The target is HPr, the phosphocarrier protein of the bacterial phosphotransferase system. The site spans several strands, one face of a helix, nearby loops and the C-terminal tail, and the binder is an antibody Fv.

Target sequence: MSENLKITLPVLNRLGLHARAAAKIAALAQQYQADIILEKDGVKADARSILDILCLGCSQGSEVHLRAQGPEAFQAVEALSDLFHHYFGEPQCRP

Starting design: VH: QVQLQQSGTELVMPGASVKMSCKASGYTYVRDYIHWVKQRPGQGLEWIGSIVLGRGDVSHNEKFKGKATLTVDESSSTAYMQLSSLTSEDSAVYFCSRSEVFTNVLDYWGQGTSVTVSS VL: DIVLTQSPAILSVSPGERVSFSCRASQNGRGFLHWYQQRTNESPRLIIKYAFSPASGIPSRFSGSGSGTDFTLSINSVESEDIADYYCQQDNEYKVTFGGGTKLELK

Predicted structure:
Amino acid sequence: MSENLKITLPVLNRLGLHARAAAKIAALAQQYQADIILEKDGVKADARSILDILCLGCSQGSEVHLRAQGPEAFQAVEALSDLFHHYFGEPQCRP
Amino acid sequence: QVQLQQSGTELVMPGASVKMSCKASGYTYVRDYIHWVKQRPGQGLEWIGSIVLGRGDVSHNEKFKGKATLTVDESSSTAYMQLSSLTSEDSAVYFCSRSEVFTNVLDYWGQGTSVTVSS
Amino acid sequence: DIVLTQSPAILSVSPGERVSFSCRASQNGRGFLHWYQQRTNESPRLIIKYAFSPASGIPSRFSGSGSGTDFTLSINSVESEDIADYYCQQDNEYKVTFGGGTKLELK
């Protein structure tokens, strides 16, 4: 069964959605049968596209709206939520 | 936008039960959480628990296990909370609030339901 | 469980003054701290999320800061409509805890 989900995710890591963070997002998105769109300030990005994600221009403190649709949308959103909330695995001095 | 409409004021006797409702409307999702928050007169906010709007999964504050029962009617997008074995300590305003899946940011709030337990 | 301690219990100010609200967590919350405003006889209103991010429609005079265990809500020029109770809330691992609140009042 296909689900349609929406979550608002904070960009908490110091460098924002730079190349390594974007690559981690894209790698996770590719593991799931779901169409995943990130949006910031009206600009949309395919979560499987590193270039699209970089073009969002997300710095620390940005918010990203994530919409997912598909048979694995719930699992994808769970994995991506976990990734964002754990600073993309980056060592951090907290903001 | 999301709107949360709560049921009206309850005046009840000690030892009874009361069931209140929180109807969600607007742009809601089946995995959204509905939270219940207690506020006694002149006191702060106390989290009771949450329920998944379209699925019925429940998380409770341990303090309220056995006191509060959370349910949902998926077809009407309405969450319910039943309080049992009422005492004067249960006299409070009870708010419902919404958060998105996997988060506990309470971004939309109902107007509150006042419960008064009298002898 | 994380305990949130808000101080002071009451802040008394004149209009136009700068004020700060303190919230201290018993353990590191990793920035999952949110702030709410509640005017008398109203529902709470989300004002700051994730320690720093203003909610939609919140005036620019409100800001949040802090990390780890120490968090601050600031109003850089208090207006009469800001008279309310203010609560911090942690959002750690599917549990919600509120601080005890700080009342903002006019002198």
């Amino acid at each position: 069964m296909s689900e349609n989900l929406k979550i608002t995710l904070p960009v908490l890591n110091r460098l924002g959605l730079h190349a390594r963070a974007a690559a981690k997002i894209a790698a996770l998105a590719q593991q799931y049968q779901a169409d995943i769109i990130l949006e910031k300030d009206g600009v949309k990005a395919d979560a499987r596209s590193i270039l699209d994600i970089l073009c969002l221009g997300c710095s620390q403190g940005s918010e990203v709206h994530l919409r997912a649709q598909g048979p694995e949308a719930f699992q994808a959103v769970e994995a991506l939520s976990d990734l964002f909330h754990h600073y993309f695995g980056e060592p951090q001095c907290r903001p | 936008q999301v709107q949360l409409q709560q049921s009206g004021t309850e005046l009840v006797m000690p030892g009874a039960s009361v069931k209140m409702s929180c109807k969600a409307s607007g742009y809601t999702y089946v995995r959204d959480y509905i939270h219940w928050v207690k506020q006694r007169p002149g006191q702060g906010l106390e989290w009771i628990g949450s329920i998944v709007l379209g699925r019925g999964d429940v998380s409770h504050n341990e303090k309220f296990k056995g006191k509060a029962t959370l349910t949902v009617d998926e077809s009407s997008s309405t969450a319910y909370m039943q309080l049992s074995s009422l005492t004067s300590e249960d006299s409070a305003v009870y708010f419902c609030s919404r958060s998105e899946v996997f988060t506990n940011v309470l971004d939309y709030w109902g107007q509150g339901t006042s419960v008064t337990v009298s002898s | 469980d994380i305990v949130l301690t808000q101080s002071p219990a009451i802040l008394s100010v004149s209009p136009g003054e700068r004020v700060s609200f303190s919230c201290r967590a018993s353990q590191n919350g990793r920035g999952f701290l949110h702030w709410y405003q509640q005017r008398t006889n109203e529902s709470p209103r989300l004002i700051i999320k994730y320690a720093f991010s203003p909610a939609s429609g919140i005036p620019s005079r409100f800001s949040g800061s802090g990390s780890g265990t120490d968090f601050t809500l600031s109003i850089n020029s208090v207006e009469s409509e800001d008279i309310a109770d203010y609560y911090c809330q942690q959002d750690n691992e599917y549990k919600v805890t509120f601080g005890g609140g700080t009342k903002l009042e006019l002198k």

All structures and binding effects here are computed predictions, not measurements. Binder residues carry a VH or VL label, and unlabelled residues belong to the target. Numbering runs sequentially along each chain, without an antibody scheme.

Round 1: What does VH Gly54Tyr do at a CDR-H2 position with no steady target contact?

Result: It underperforms the starting design in silico. The tyrosine finds no lasting partner either, and VL Ser67 loses touch with Arg94. The local contacts don't explain the setback.

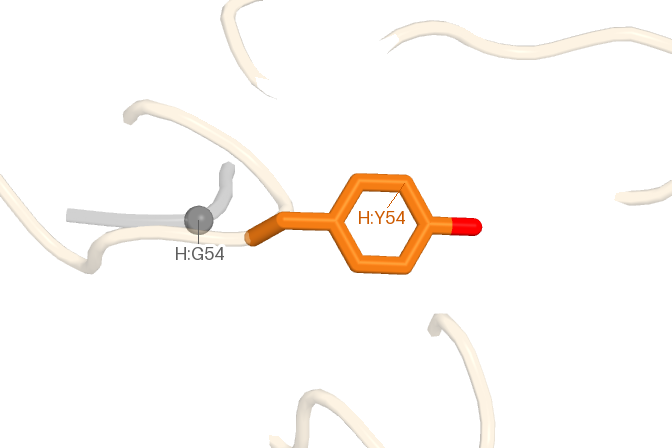
VH Gly54Tyr, with no target residue close enough to draw; close-ups show old side chains in gray, new ones in orange and target residues in blue. Throughout, dashed lines are the polar contacts of just the one model drawn; only those that persist from model to model count as bonds in the text.

Round 2: VL Arg30 touches His86 and hydrogen-bonds through its backbone to Arg94, while VL Tyr50 lies against Pro10, Leu12 and His85, hydrogen-bonding to the last. How does VL Arg30Trp/Tyr50Asn fare?

Result: The pair underperforms by a wide margin, and no reliable pose emerges. Asparagine probably cannot cover the surface that the tyrosine ring does, though either mutation could be responsible.

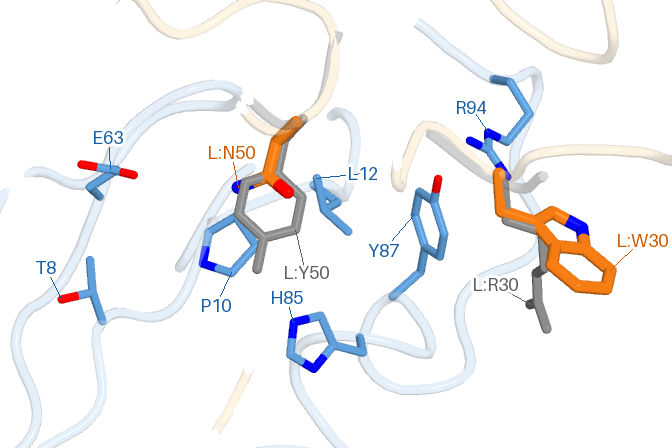
VL Arg30Trp/Tyr50Asn laid onto the earlier pose, near Pro10, Leu12, His85 and Arg94.

Round 3: What about VL Gly29Asp/Gly31Asp, where the first glycine has no steady contact and the second only grazes Arg94?

Result: This variant heavily underperforms and cannot be placed with confidence. The loop may need glycine's flexibility, or may tolerate two nearby negative charges poorly.

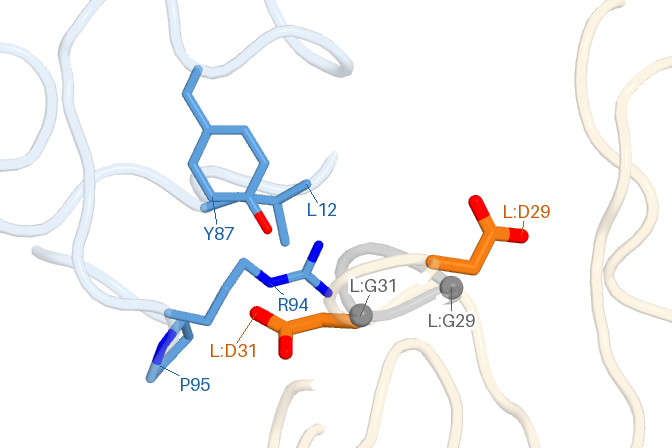
VL Gly29Asp/Gly31Asp laid onto the earlier pose, with Leu12, Tyr87, Arg94 and Pro95.

Round 4: VH Phe102 nestles among Ile7, Phe74, Val77, Glu78 and Ser81, whereas VL Gly29 has no regular partner. What happens with VH Phe102Trp/VL Gly29Tyr?

Result: In silico it underperforms severely, leaving the pose uncertain. Tryptophan may be too bulky for this spot between strand and helix, but its effect cannot be separated from that of replacing the glycine.

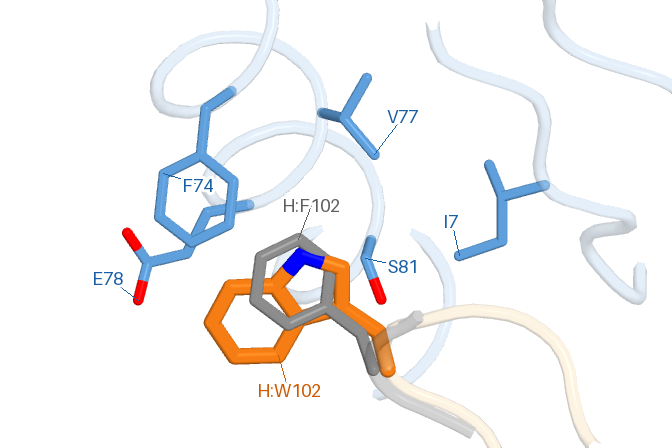
VH Phe102Trp laid onto the earlier pose, among Ile7, Phe74, Val77, Glu78 and Ser81.

Round 5: VH Arg31 forms a salt bridge with Glu3 and rests on Leu5 and Phe74, while VL Ser53 just brushes Gly61. What comes of VH Arg31Tyr/VL Ser53Ile?

Result: It outperforms the start in silico and becomes the running best. The tyrosine keeps Leu5 and Phe74, and both touches and hydrogen-bonds to Glu3. The isoleucine settles against Gly61 and Glu63, and neighbouring VL Phe52 gains Gln60 and Gly61. Broader packing plausibly helps, although neither mutation can be credited alone.

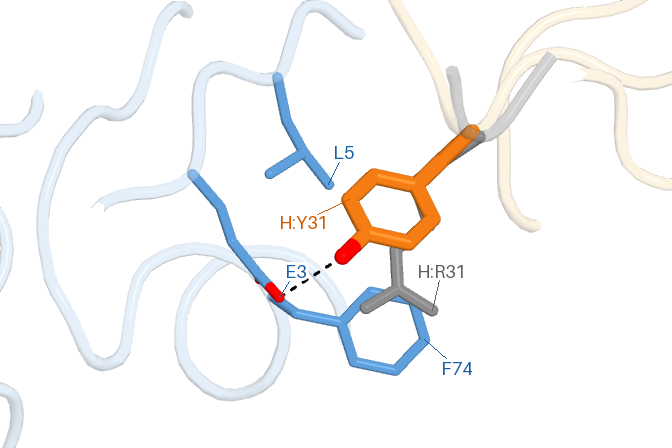
VH Arg31Tyr beside Glu3, Leu5 and Phe74.

Round 6: In the running best, VL Phe32 contacts Leu12 and His85. How does VL Phe32Ile compare?

Result: Isoleucine outperforms phenylalanine in silico and is carried forward with the previous pair. It touches only His85, but VL Arg30 gains a backbone hydrogen bond to Tyr87 and contact with Gln92. The smaller side chain may let CDR-L1 settle more comfortably.

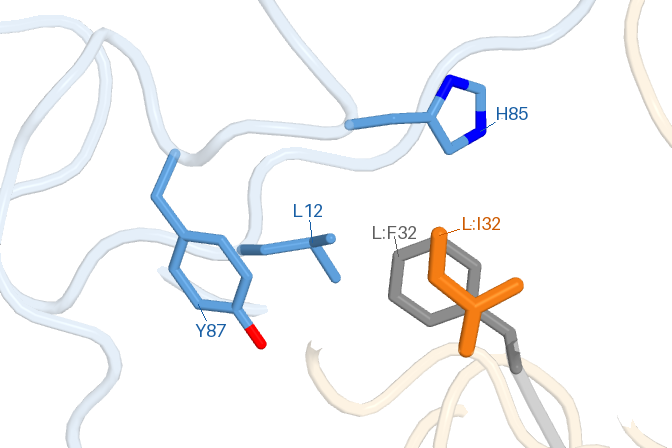
VL Phe32Ile with Leu12, His85 and Tyr87.

Round 7: VH Val101, in CDR-H3, leans on Ile7. What follows from VH Val101Asn?

Result: It greatly underperforms the running best. Asparagine keeps Ile7 and adds a backbone hydrogen bond to Ser81, but the pose shifts. VH Tyr31 trades its hydrogen bond with Glu3 for contacts with Lys6 and Ile7, while Lys6 loses its packing with VH Tyr29 and its salt bridge to VH Glu100. Those losses seem to outweigh the gains.

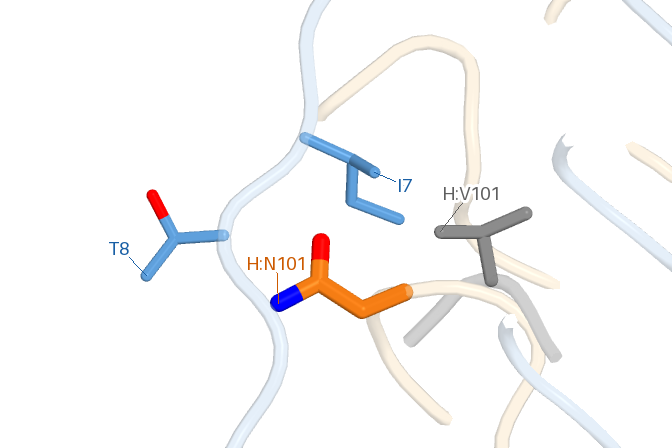
VH Val101Asn near Ile7 and Thr8, with the old binder laid onto the new pose.

Round 8: VH Thr103 also touches Ile7. What does VH Thr103Tyr change?

Result: The mutation underperforms in silico. Tyrosine reaches His85 instead, and VH Phe102 loses Ile7 and Ser81, suggesting that the large ring unseats its neighbour.

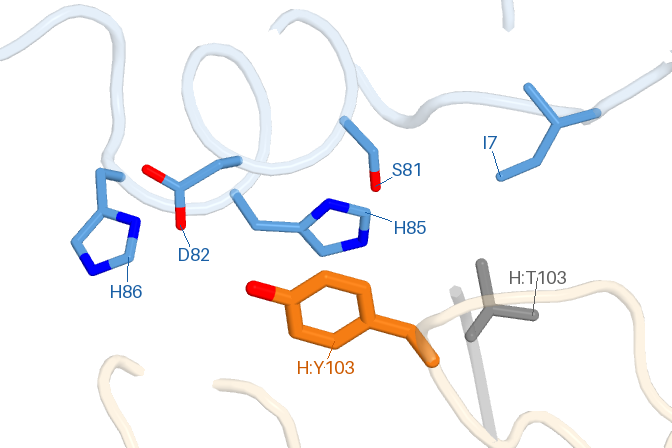
VH Thr103Tyr with Ile7, Ser81 and His85.

Round 9: How does VH Phe102Tyr do, adding a hydroxyl to the ring surrounded by Ile7, Phe74, Val77, Glu78 and Ser81?

Result: Tyrosine underperforms phenylalanine. It retains Phe74, Val77 and Glu78 but gives up Ile7 and Ser81. This largely nonpolar niche probably has little room for an extra polar group.

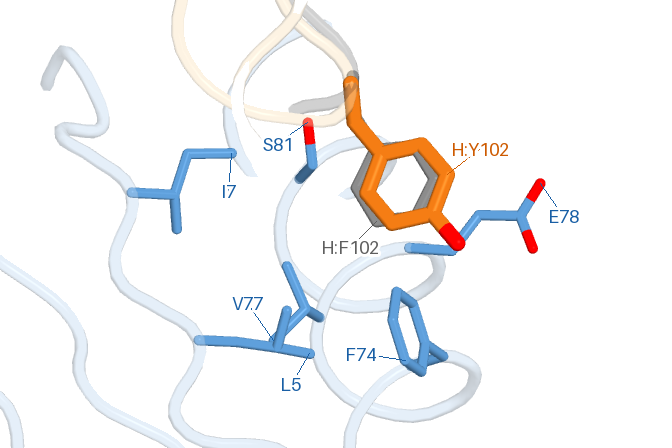
VH Phe102Tyr among Ile7, Phe74, Val77, Glu78 and Ser81.

Round 10: With VH Val101 on Ile7 and VL Ile53 on Gly61 and Glu63, what is the effect of VH Val101Leu/VL Ile53Met?

Result: Together they underperform in silico. Methionine adds Pro10, while leucine moves to Phe74. Lys6 again loses VH Tyr29 and its salt bridge, and VL Arg30 loses Gln92. Both variants that replace this valine disturb Lys6, hinting that its compact, branched shape helps position CDR-H3.

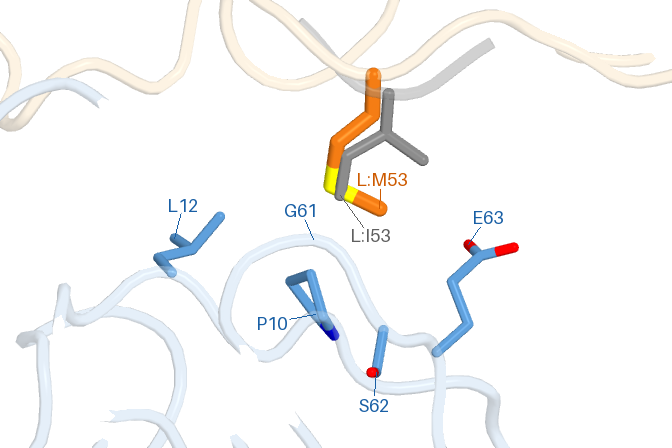
VL Ile53Met beside Pro10, Gly61 and Glu63.

Round 11: VH Glu100 makes the salt bridge with Lys6, lies along Ile7 and Thr8, and hydrogen-bonds to Thr8's side chain and backbone. What does VH Glu100Arg do?

Result: The charge reversal underperforms dramatically. Arginine scarcely reaches Lys6, VH Thr103 loses Ile7, and VL Arg30 loses Gln92. Repulsion from the lysine and the missing hydrogen bonds are the likely causes.

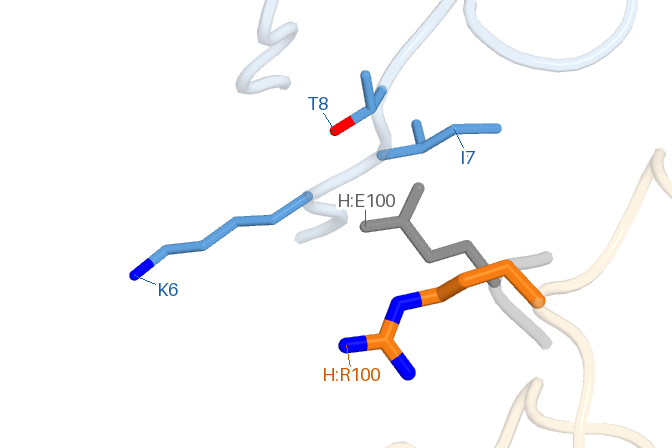
VH Glu100Arg alongside Lys6, Ile7 and Thr8.

Round 12: VL Arg30 now contacts His86 and Gln92, with a hydrogen bond to His86 and a backbone one to Tyr87. How does VL Arg30His fare?

Result: By a large margin, it underperforms. Histidine keeps the Tyr87 bond and both touches and hydrogen-bonds to Gln92, but lets go of His86, while VL Phe52 loses Pro95. Arginine's longer reach may be what matters.

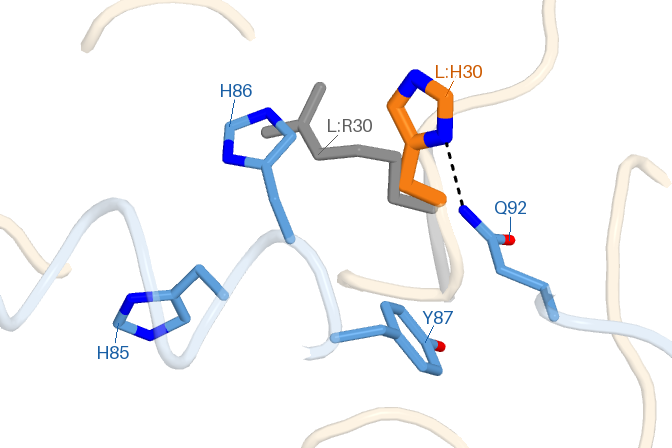
VL Arg30His with His85, His86, Tyr87 and Gln92.

Round 13: VH Tyr29 rests on Lys6 and hydrogen-bonds to Arg67, and VH Tyr31 engages Glu3, Leu5 and Phe74. What about VH Tyr29Met/Tyr31Ser?

Result: It roughly matches the running best in silico and is not adopted. Methionine spans Asn4, Leu5 and Lys6, while serine keeps only Leu5. VH Arg55 gains a salt bridge with Glu3 and VH Val101 picks up Leu5, though VH Phe102 loses Ile7. Gains and losses appear to cancel.

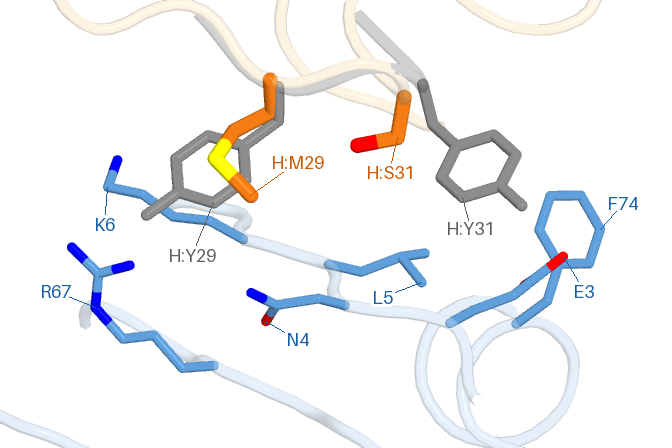
VH Tyr29Met/Tyr31Ser with Glu3, Asn4, Leu5, Lys6, Arg67 and Phe74.

Round 14: VL Gly31 now makes only glancing contact with Tyr87. What comes of VL Gly31Ile?

Result: It underperforms in silico. A backbone hydrogen bond to Arg94 appears, but the one from VL Arg30 to Tyr87 disappears. Glycine may permit a loop shape that larger residues resist, which would also fit round 3.

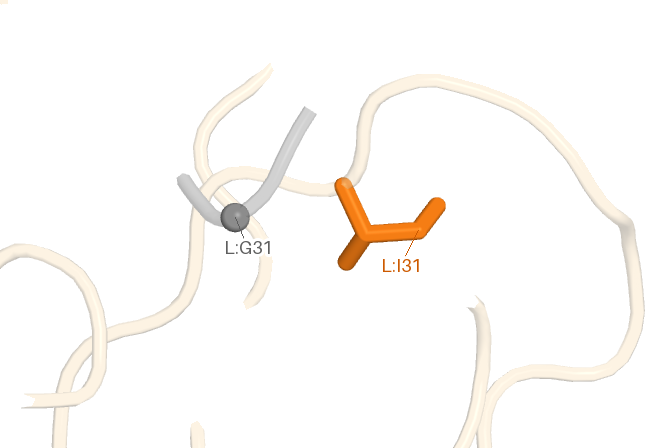
VL Gly31Ile, with the old binder laid onto the new pose and no target residue close enough to draw.

Round 15: VH Phe102 sits between Ile7 and the helix, and VL Ile53 covers Gly61 and Glu63. How does VH Phe102Tyr/VL Ile53Leu compare?

Result: The combination strongly underperforms. Tyrosine again sheds Ile7 and Ser81, and leucine keeps only Gly61. VL Phe52 also loses Gln60, and VL Arg30 loses Gln92. Since tyrosine alone costs less, leucine's different branching probably adds to the penalty.

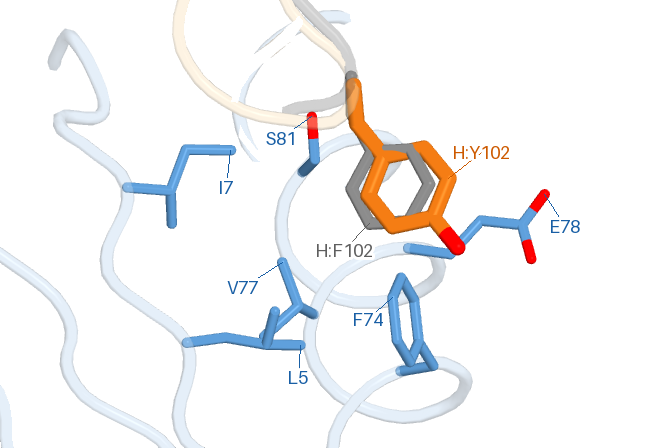
VH Phe102Tyr surrounded by Leu5, Ile7, Phe74, Val77, Glu78 and Ser81.

The overall best is the round 6 design, VH Arg31Tyr/VL Phe32Ile/VL Ser53Ile. It far outperforms the start in silico, and its interface is predicted with confidence.

Final design: VH: QVQLQQSGTELVMPGASVKMSCKASGYTYVYDYIHWVKQRPGQGLEWIGSIVLGRGDVSHNEKFKGKATLTVDESSSTAYMQLSSLTSEDSAVYFCSRSEVFTNVLDYWGQGTSVTVSS VL: DIVLTQSPAILSVSPGERVSFSCRASQNGRGILHWYQQRTNESPRLIIKYAFIPASGIPSRFSGSGSGTDFTLSINSVESEDIADYYCQQDNEYKVTFGGGTKLELK

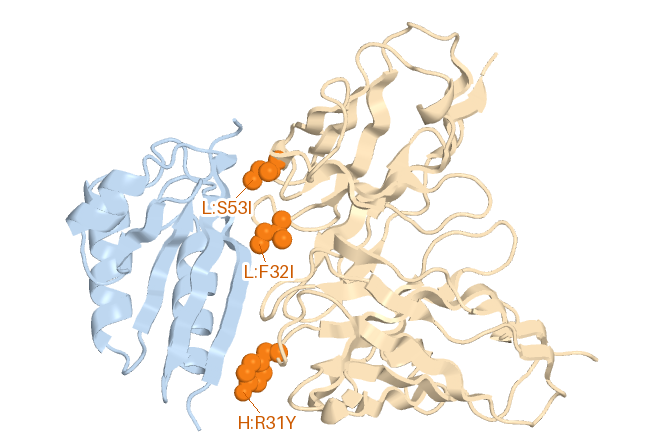
The final complex, with the target in pale blue, the binder in pale orange and the mutated side chains as orange spheres.

What does this target want from a binder? In CDR-H3, the predictions favor glutamate at VH 100 for Lys6 and Thr8, phenylalanine at VH 102 between Ile7 and the helix, and compact valine and threonine flanking that ring. CDR-H1 looks more forgiving, since its tyrosines at VH 29 and 31 can be replaced together with little predicted change.

On VL, they favor a long arginine at 30 reaching His86, glycine at 31 and isoleucine over phenylalanine at 32. Tyrosine at VL 50 against Pro10, Leu12 and His85 and isoleucine at VL 53 against Gly61 and Glu63 also look useful, though neither is tested alone. The predictions argue against reversing the charge facing Lys6, enlarging the snug CDR-H3 residues or filling in the CDR-L1 glycines, and against any new contact that costs its neighbours several of theirs.